# Shaping a minibinder against a Terriglobia (2Fe-2S)-binding protein

The target is a (2Fe-2S)-binding protein from Terriglobia, possibly a single domain of it: MPLVKVGSRSELPPGAMAGVTAGGSTLVLCHANGEVHALEGVCPHREGPLAHGALHGNWIVCPWHAWEFDCVTGANDYNPEIRLKKYAVTIQDDDIFVDLS

The starting design is an 81-residue minibinder: GEDRLFETPAEFRAFLVARVGGEPDPMAALRRLARNNVRVRHDGLIVSLSDFVEAYDEHPGILSPREFFEWLLRKLDRWSQ

In silico complex, binder last:
Amino acid sequence: MPLVKVGSRSELPPGAMAGVTAGGSTLVLCHANGEVHALEGVCPHREGPLAHGALHGNWIVCPWHAWEFDCVTGANDYNPEIRLKKYAVTIQDDDIFVDLS
Amino acid sequence: GEDRLFETPAEFRAFLVARVGGEPDPMAALRRLARNNVRVRHDGLIVSLSDFVEAYDEHPGILSPREFFEWLLRKLDRWSQ
């Protein structure tokens, strides 16, 4: 399974988000509650770019229609049957890696 | 009506409580307000009341009108923290 370097921990401080493209997938990285999470970076509503929104606590807020997703579970705050795909994160030193499988 | 932009979620919440809290049909009241381009600033984003109404309409059967209004107030409480 491919591990892909997607960023650095020092460039993603607590409360920050960053958009990345890895292996043809658009992802969003979130640093919340001492952990880094990697999720699908495109909102399933109307394809809004999640990395351009806001991160408030664990909640990713889409910039287009303010749909919110829990970065820990991927679940939408209103309809929990709607989820972002999550990707496993590994951090080595300052490097952030994602398993794209 | 004129455009209304609330600079904080707390101000927006108070406005909704004042206009909707006593209404027997909270969704009818929210829809009326949404026609007036009512918006709130949150973490650098501008969010319209119509976005919340659309979420309710697109996902029928999850919450009753009163439950949705209460959910929205809790969401705004979270935004204020």

Every structure here comes from a model, and every effect on binding is predicted from those models rather than measured.

The binder lays strands 2 and 3 against target residues between G53 and A66, while helix 3 reaches target H45, R46 and H65. The following loop and helix 4 surround target Y78. Farther along helix 4, binder K75 and R78 form salt bridges with target E68 and D77.

Each variant is built on the template, the best design so far, and compared with it. Residues belong to the binder unless marked as the target's.

## 1. Position 42

Problem: What does H42F do in strand 2?

Solution: Predicted binding is improved. Both rings rest against target H56, and the gain comes even though neighboring D43 loses its hydrogen bond to that residue. A less polar ring probably suits this spot because it sheds water more easily. H42F enters the template.

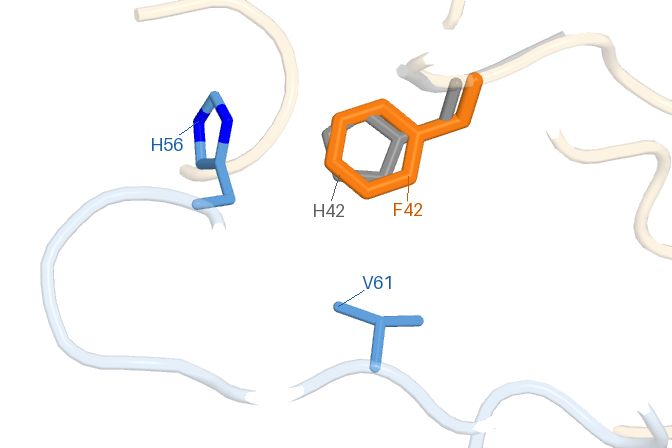
H42F beside target H56 and V61, with the old side chain gray, the new one orange and target residues blue. Only one of the repeated predictions is pictured each time, with dashes for its possible hydrogen bonds; the description keeps to bonds found in a majority of the models.

## 2. Positions 51, 54, 56 and 78

Problem: How do D51E, E54V and Y56F in helix 3 combine with R78Q in helix 4?

Solution: Predicted affinity decreases sharply. Q78 keeps a backbone hydrogen bond to target H56 but gives up arginine's contact with target W59 and its salt bridges to target E68 and D77. V54 drops the salt bridge to target R46, while positions 51 and 56 behave much as before. Lost charge pairing is a plausible cause, though no replacement is isolated.

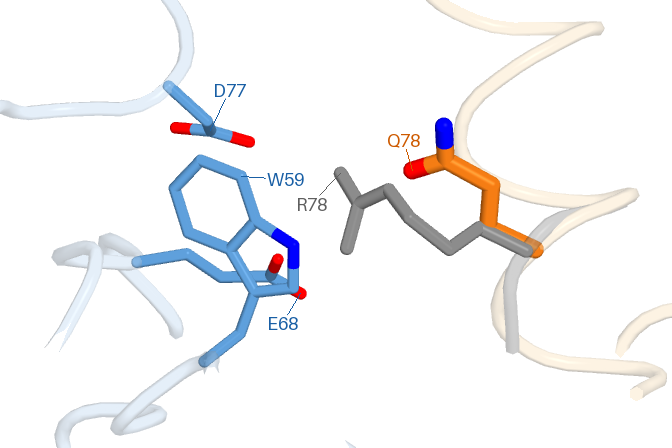
R78Q with target W59, E68 and D77.

## 3. Positions 56 and 62

Problem: What follows from Y56R in helix 3 and I62V in the next loop?

Solution: The modelled interface improves. R56 lies against target Y78, which tyrosine only grazed, and the smaller V62 still meets target Y78 and N79. H59 trades its packing against target W67 and Y78 for a backbone hydrogen bond to the latter. The pair may settle better around this tyrosine, and both replacements are carried forward.

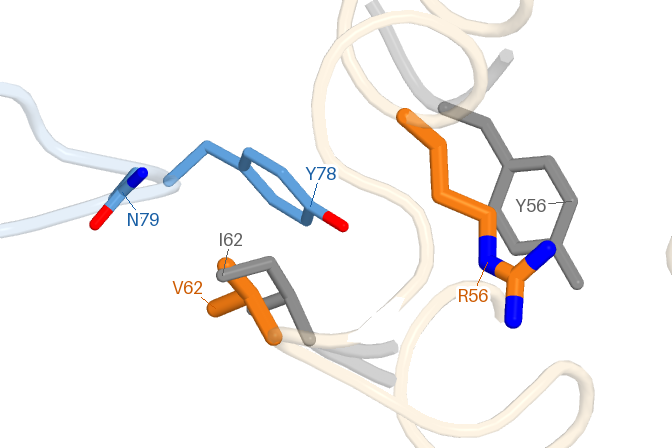
I62V and Y56R with target Y78 and N79.

## 4. Positions 42 and 78

Problem: How does the design respond to F42L and R78F?

Solution: The pair is computed to be highly unfavorable. L42 touches target H56 and V61, and F78 lies against target H56 and W59. However, arginine's backbone hydrogen bond and its salt bridges to target E68 and D77 disappear. Hydrophobic contact seems a poor substitute for charge here, although F42L may share the blame.

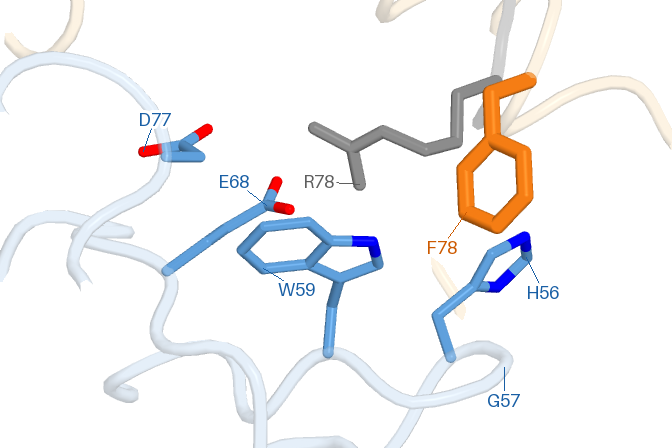
R78F with target H56, G57, W59, E68 and D77.

## 5. Position 59

Problem: What happens with H59W, in the loop after helix 3?

Solution: Predicted binding is reduced. Tryptophan keeps histidine's contacts and adds packing against target W67, Y78 and N79. Next door, though, E58 loses its hydrogen bond to target H45 and its salt bridge to target R46. The bulky ring may win its space at that neighbor's expense.

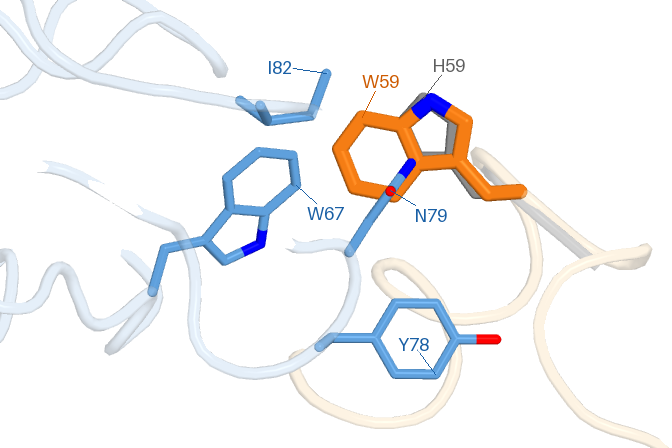
H59W with target W67, Y78, N79 and I82.

## 6. Positions 43, 58, 60 and 68

Problem: What is the joint effect of D43I, E58Y, P60Y and F68L?

Solution: The modelled interface deteriorates badly. Y58 leans on target H45 and W67 but loses glutamate's polar links to target H45 and R46. Y60 reaches target N79, while V62 loses its hold on target Y78 and N79. I43 adds contact with target H56, and L68 stays on target Y78. Removing proline may reshape the loop, but the causes cannot be separated.

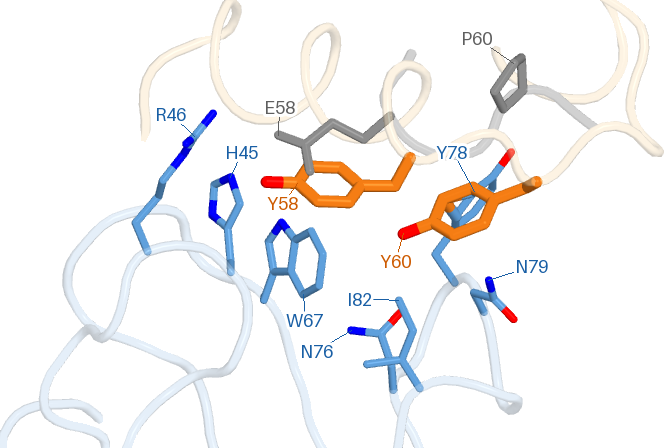
E58Y and P60Y with target H45, R46, W67, Y78 and N79.

## 7. Positions 45, 59, 63 and 71

Problem: Where do L45G, H59Q, L63I and W71F take the design?

Solution: Predicted affinity decreases steeply. Glycine removes the strand 3 side chain that covered target V61 and P63, and F71 cannot donate tryptophan's hydrogen bond to the backbone of target D77. Q59 gains a hydrogen bond to target N79, and I63 remains against target Y78. The uncovered hydrophobic patch is one likely cost, and glycine may also loosen the strand.

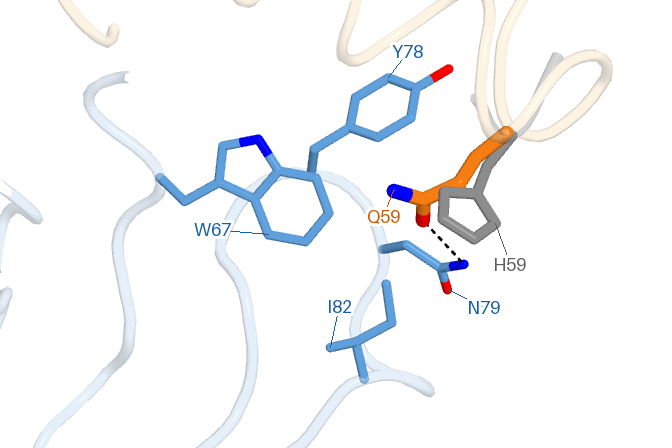
H59Q with target W67, Y78, N79 and I82.

## 8. Position 42

Problem: What does F42K change?

Solution: This replacement is predicted to be very harmful. Lysine hydrogen bonds to target H56 in place of the ring's packing, and D43 loses contact with target A54. Together with H42F, this suggests that the site prefers a nonpolar surface to a polar or charged one.

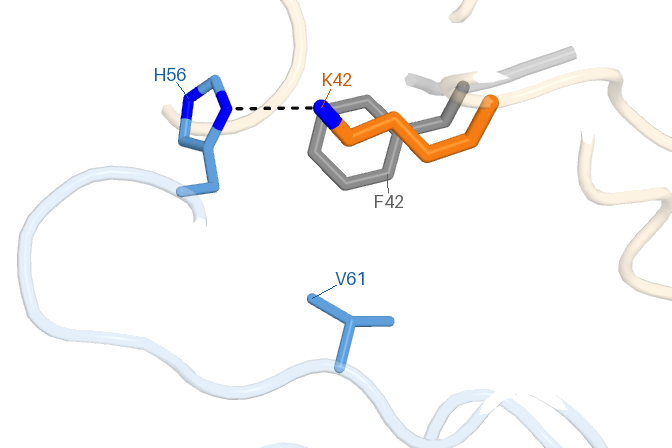
F42K with target H56 and V61.

## 9. Positions 51, 55, 59 and 81

Problem: What comes of combining D51Q, A55T, H59L and Q81H?

Solution: Predicted binding is essentially unchanged. Q51 adds a hydrogen bond to the backbone of target W64, T55 adds one to target W67, and both T55 and L59 nestle against target W67 and Y78. Meanwhile, R56 slips off target Y78, and position 81 stays peripheral. Gains and losses may cancel, and the template stands.

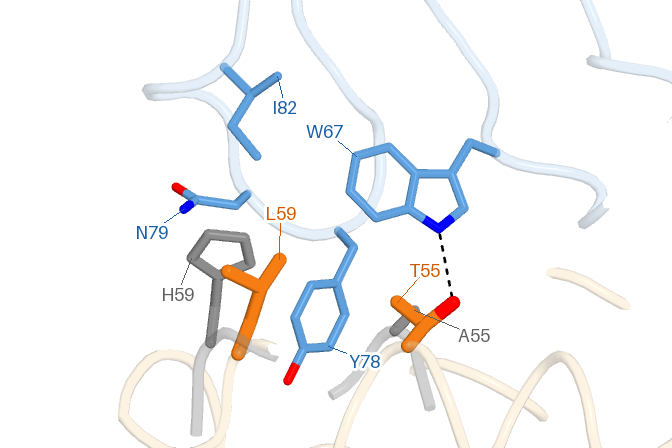
H59L and A55T with target W67, Y78, N79 and I82.

## 10. Positions 56 and 71

Problem: How does the pair R56Q and W71F fare?

Solution: It is computed to be unfavorable. Q56 swaps packing against target Y78 for a hydrogen bond. F71 still touches target D77 and Y78 but lacks the indole NH that bonded to the target backbone. Either change could account for the decline.

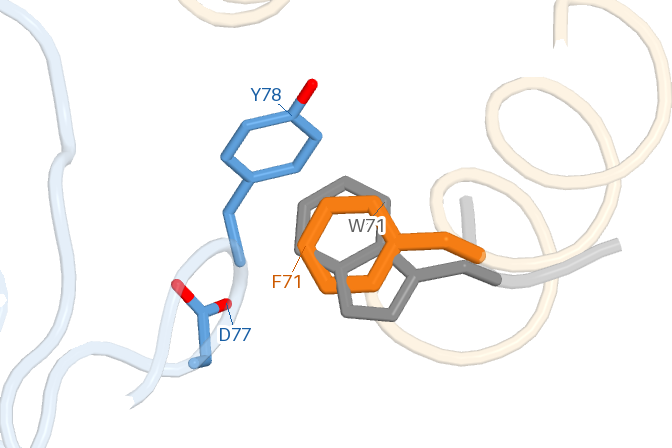
W71F with target D77 and Y78.

## 11. Position 78

Problem: What is the effect of R78N?

Solution: Predicted affinity decreases. Asparagine preserves the backbone hydrogen bond to target H56 but loses the contact with target W59 and the salt bridges to target E68 and D77. With nothing else replaced, this is the clearest sign that arginine's length and charge matter, and it fits the glutamine and phenylalanine variants.

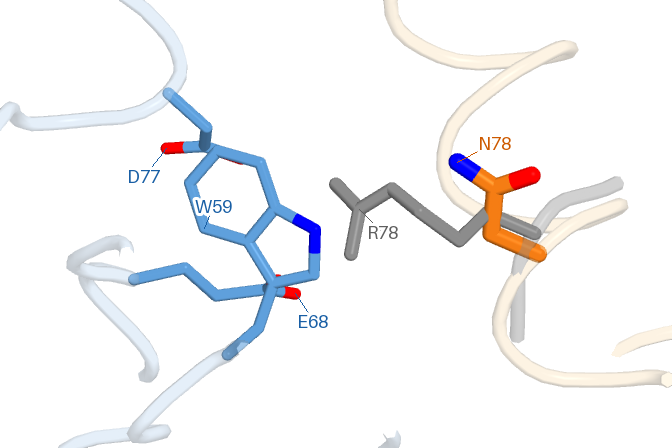
R78N with target W59, E68 and D77.

## 12. Position 51

Problem: What does D51Q do by itself?

Solution: Predicted binding is greatly reduced. Glutamine stays against target H65 and even adds a hydrogen bond to the backbone of target W64, so the contacts do not explain the result. The companion replacements in variant 9 may have masked this cost.

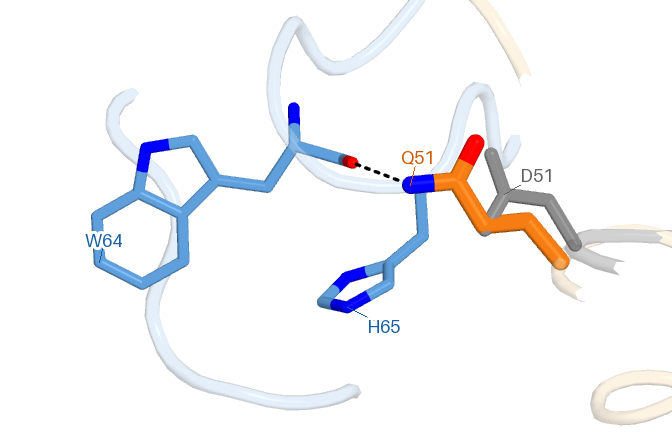
D51Q with target W64 and H65.

## 13. Positions 52, 54, 55 and 59

Problem: What do F52L, E54R, A55M and H59Q do together?

Solution: The set is predicted to be helpful. M55 reaches target A66 and W67, where alanine had only brushed the surface. Q59 keeps the backbone hydrogen bond to target Y78, lies against target W67 and Y78, and hydrogen bonds to target N79. Positions 52 and 54 make no lasting target contact before or after. Fuller coverage around target W67 may explain the gain, and all four replacements join the template.

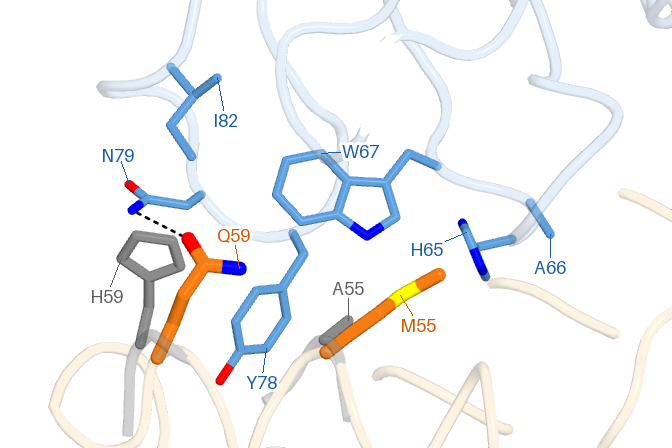
H59Q and A55M with target A66, W67, Y78 and N79.

## 14. Positions 52, 55, 59 and 71

Problem: How does the template respond to L52F, M55Q, Q59L and W71F?

Solution: The modelled interface holds about level. Q55 touches target W67 and Y78 rather than A66 and W67, and F52 stays clear of the target. L59 loses the hydrogen bond to target N79, and F71 the one to target D77. Neither bond appears essential in this combination, but nothing is adopted.

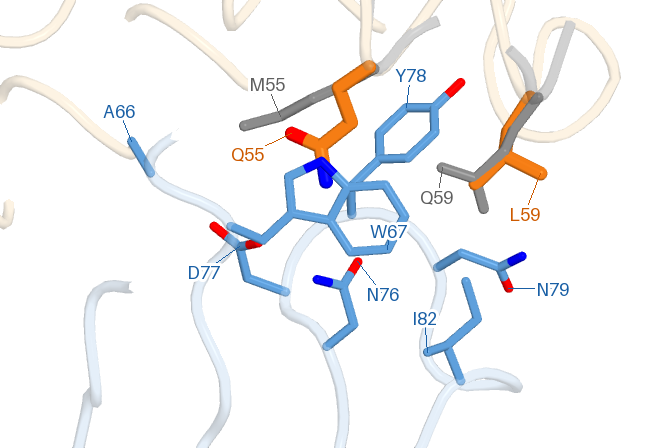
Q59L and M55Q with target A66, W67, Y78 and N79.

## 15. Positions 59 and 75

Problem: What results from Q59K and K75R?

Solution: The pair is predicted to be harmless, and the template stays. R75 preserves lysine's salt bridges to target E68 and D77 and its hydrogen bond to the backbone of target A66, so either positive side chain seems to serve. K59 retains only the backbone hydrogen bond to target Y78.

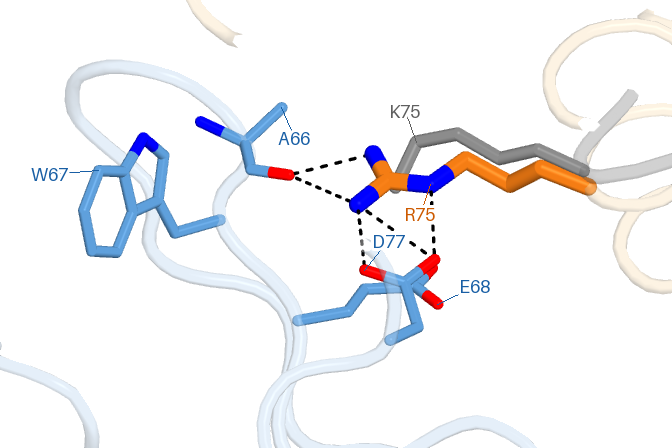
K75R with target A66, W67, E68 and D77.

## 16. Position 56

Problem: What happens when R56Y restores the starting residue?

Solution: Predicted affinity barely moves. Tyrosine only skims target Y78, and Q59 loses its backbone hydrogen bond there. R56 remains in the template but looks dispensable, a caution against crediting it alone for variant 3.

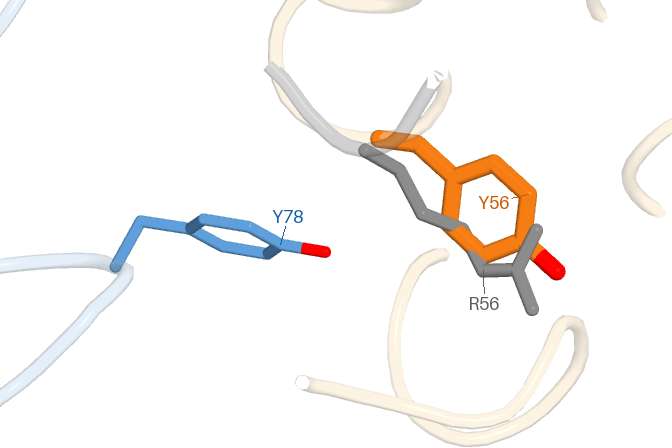
R56Y with target Y78.

## 17. Positions 55 and 63

Problem: How do M55R and L63A play out?

Solution: The pair is computed to be roughly neutral and is not kept. R55 leaves target A66, hydrogen bonds to target N76 and forms a salt bridge with target D77. A63 still touches target Y78. Losses elsewhere, including D51's contact with target H65 and R56's with target Y78, may offset the new bonds.

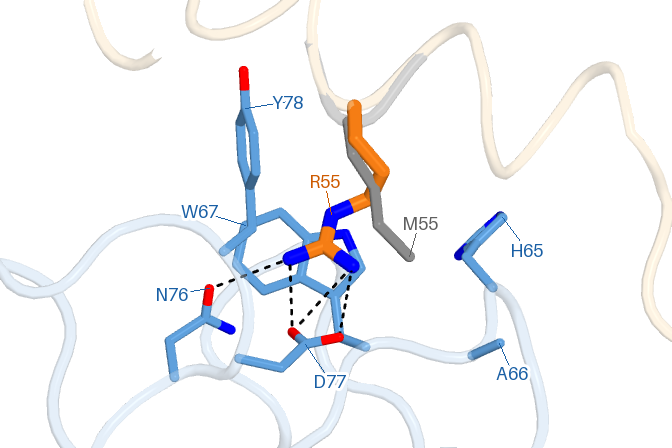
M55R with target A66, W67, N76, D77 and Y78.

## 18. Position 62

Problem: What does V62R do in the loop?

Solution: Predicted binding is about the same. Arginine keeps valine's contacts with target Y78 and N79 and hydrogen bonds to the backbone of target Y78. However, R56 loses its contact with that tyrosine and Q59 its backbone bond, which looks like an even trade. V62 stays.

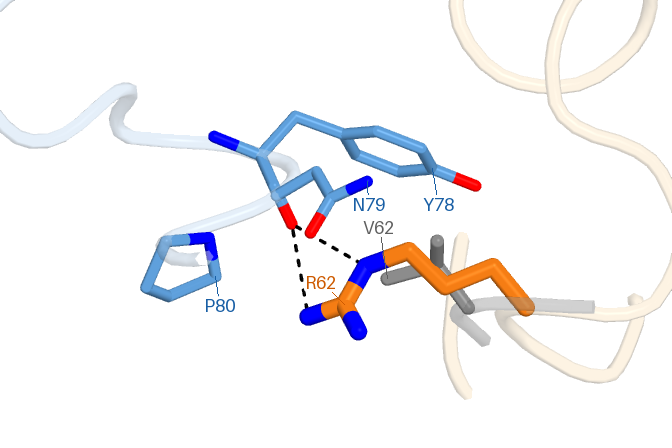
V62R with target Y78, N79 and P80.

## 19. Positions 43 and 58

Problem: What is the effect of D43A with E58D?

Solution: The modelled interface is neither better nor worse. A43 has only a glancing contact with target A54. The shorter D58 keeps the hydrogen bond to target H45 but loses the salt bridge to target R46, suggesting that this bridge is optional here. Neither replacement is kept.

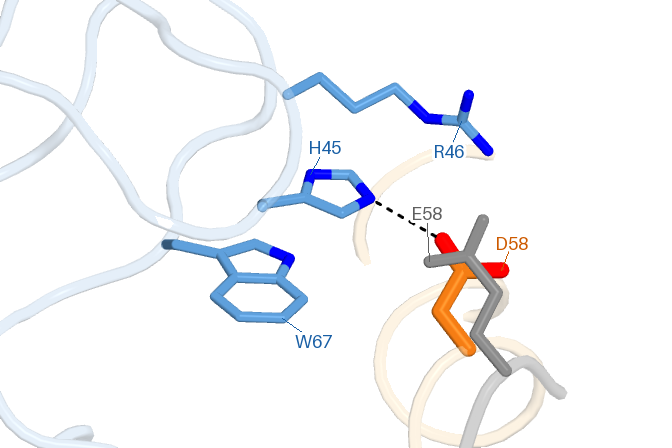
E58D with target H45, R46 and W67.

## The resulting design

The best design overall is variant 13: GEDRLFETPAEFRAFLVARVGGEPDPMAALRRLARNNVRVRFDGLIVSLSDLVRMRDEQPGVLSPREFFEWLLRKLDRWSQ

It carries H42F, F52L, E54R, A55M, Y56R, H59Q and I62V. Its predicted binding is greatly improved over the start, and its interface is modelled with confidence.

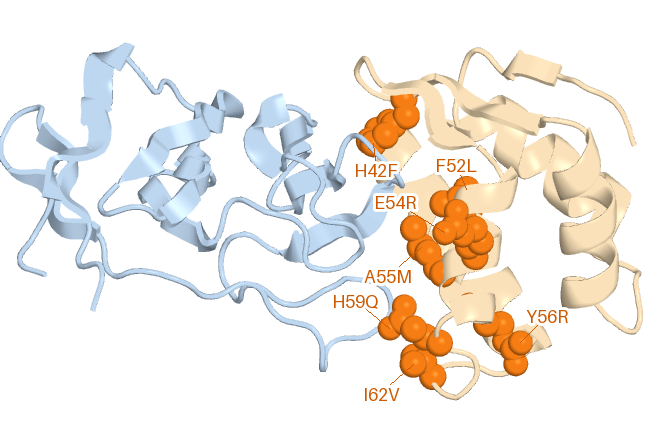
The final complex, with the target pale blue, the binder pale orange and side chains that differ from the start as orange spheres.

## What this target wants

The predictions favor positive charge facing target E68 and D77: arginine at binder position 78, where it also meets target W59, and lysine or arginine at 75. Against target H56, V61 and P63, they favor nonpolar side chains, with phenylalanine at 42 and, less certainly, leucine at 45.

Around target W67 and Y78, the favored design uses M55 and Q59, supported by V62, L63, F68 and W71. Positions 55, 56, 59 and 62 accept several chemistries, although some were tried only in combination. Aspartate is the safest choice at 51, beside target H65, and an acidic residue at 58 can hold the hydrogen bond to target H45.

The predictions argue against a neutral side chain at 78, lysine at 42, tryptophan at 59 and glutamine alone at 51. They also warn against trusting an added contact without checking what the neighboring residues lose.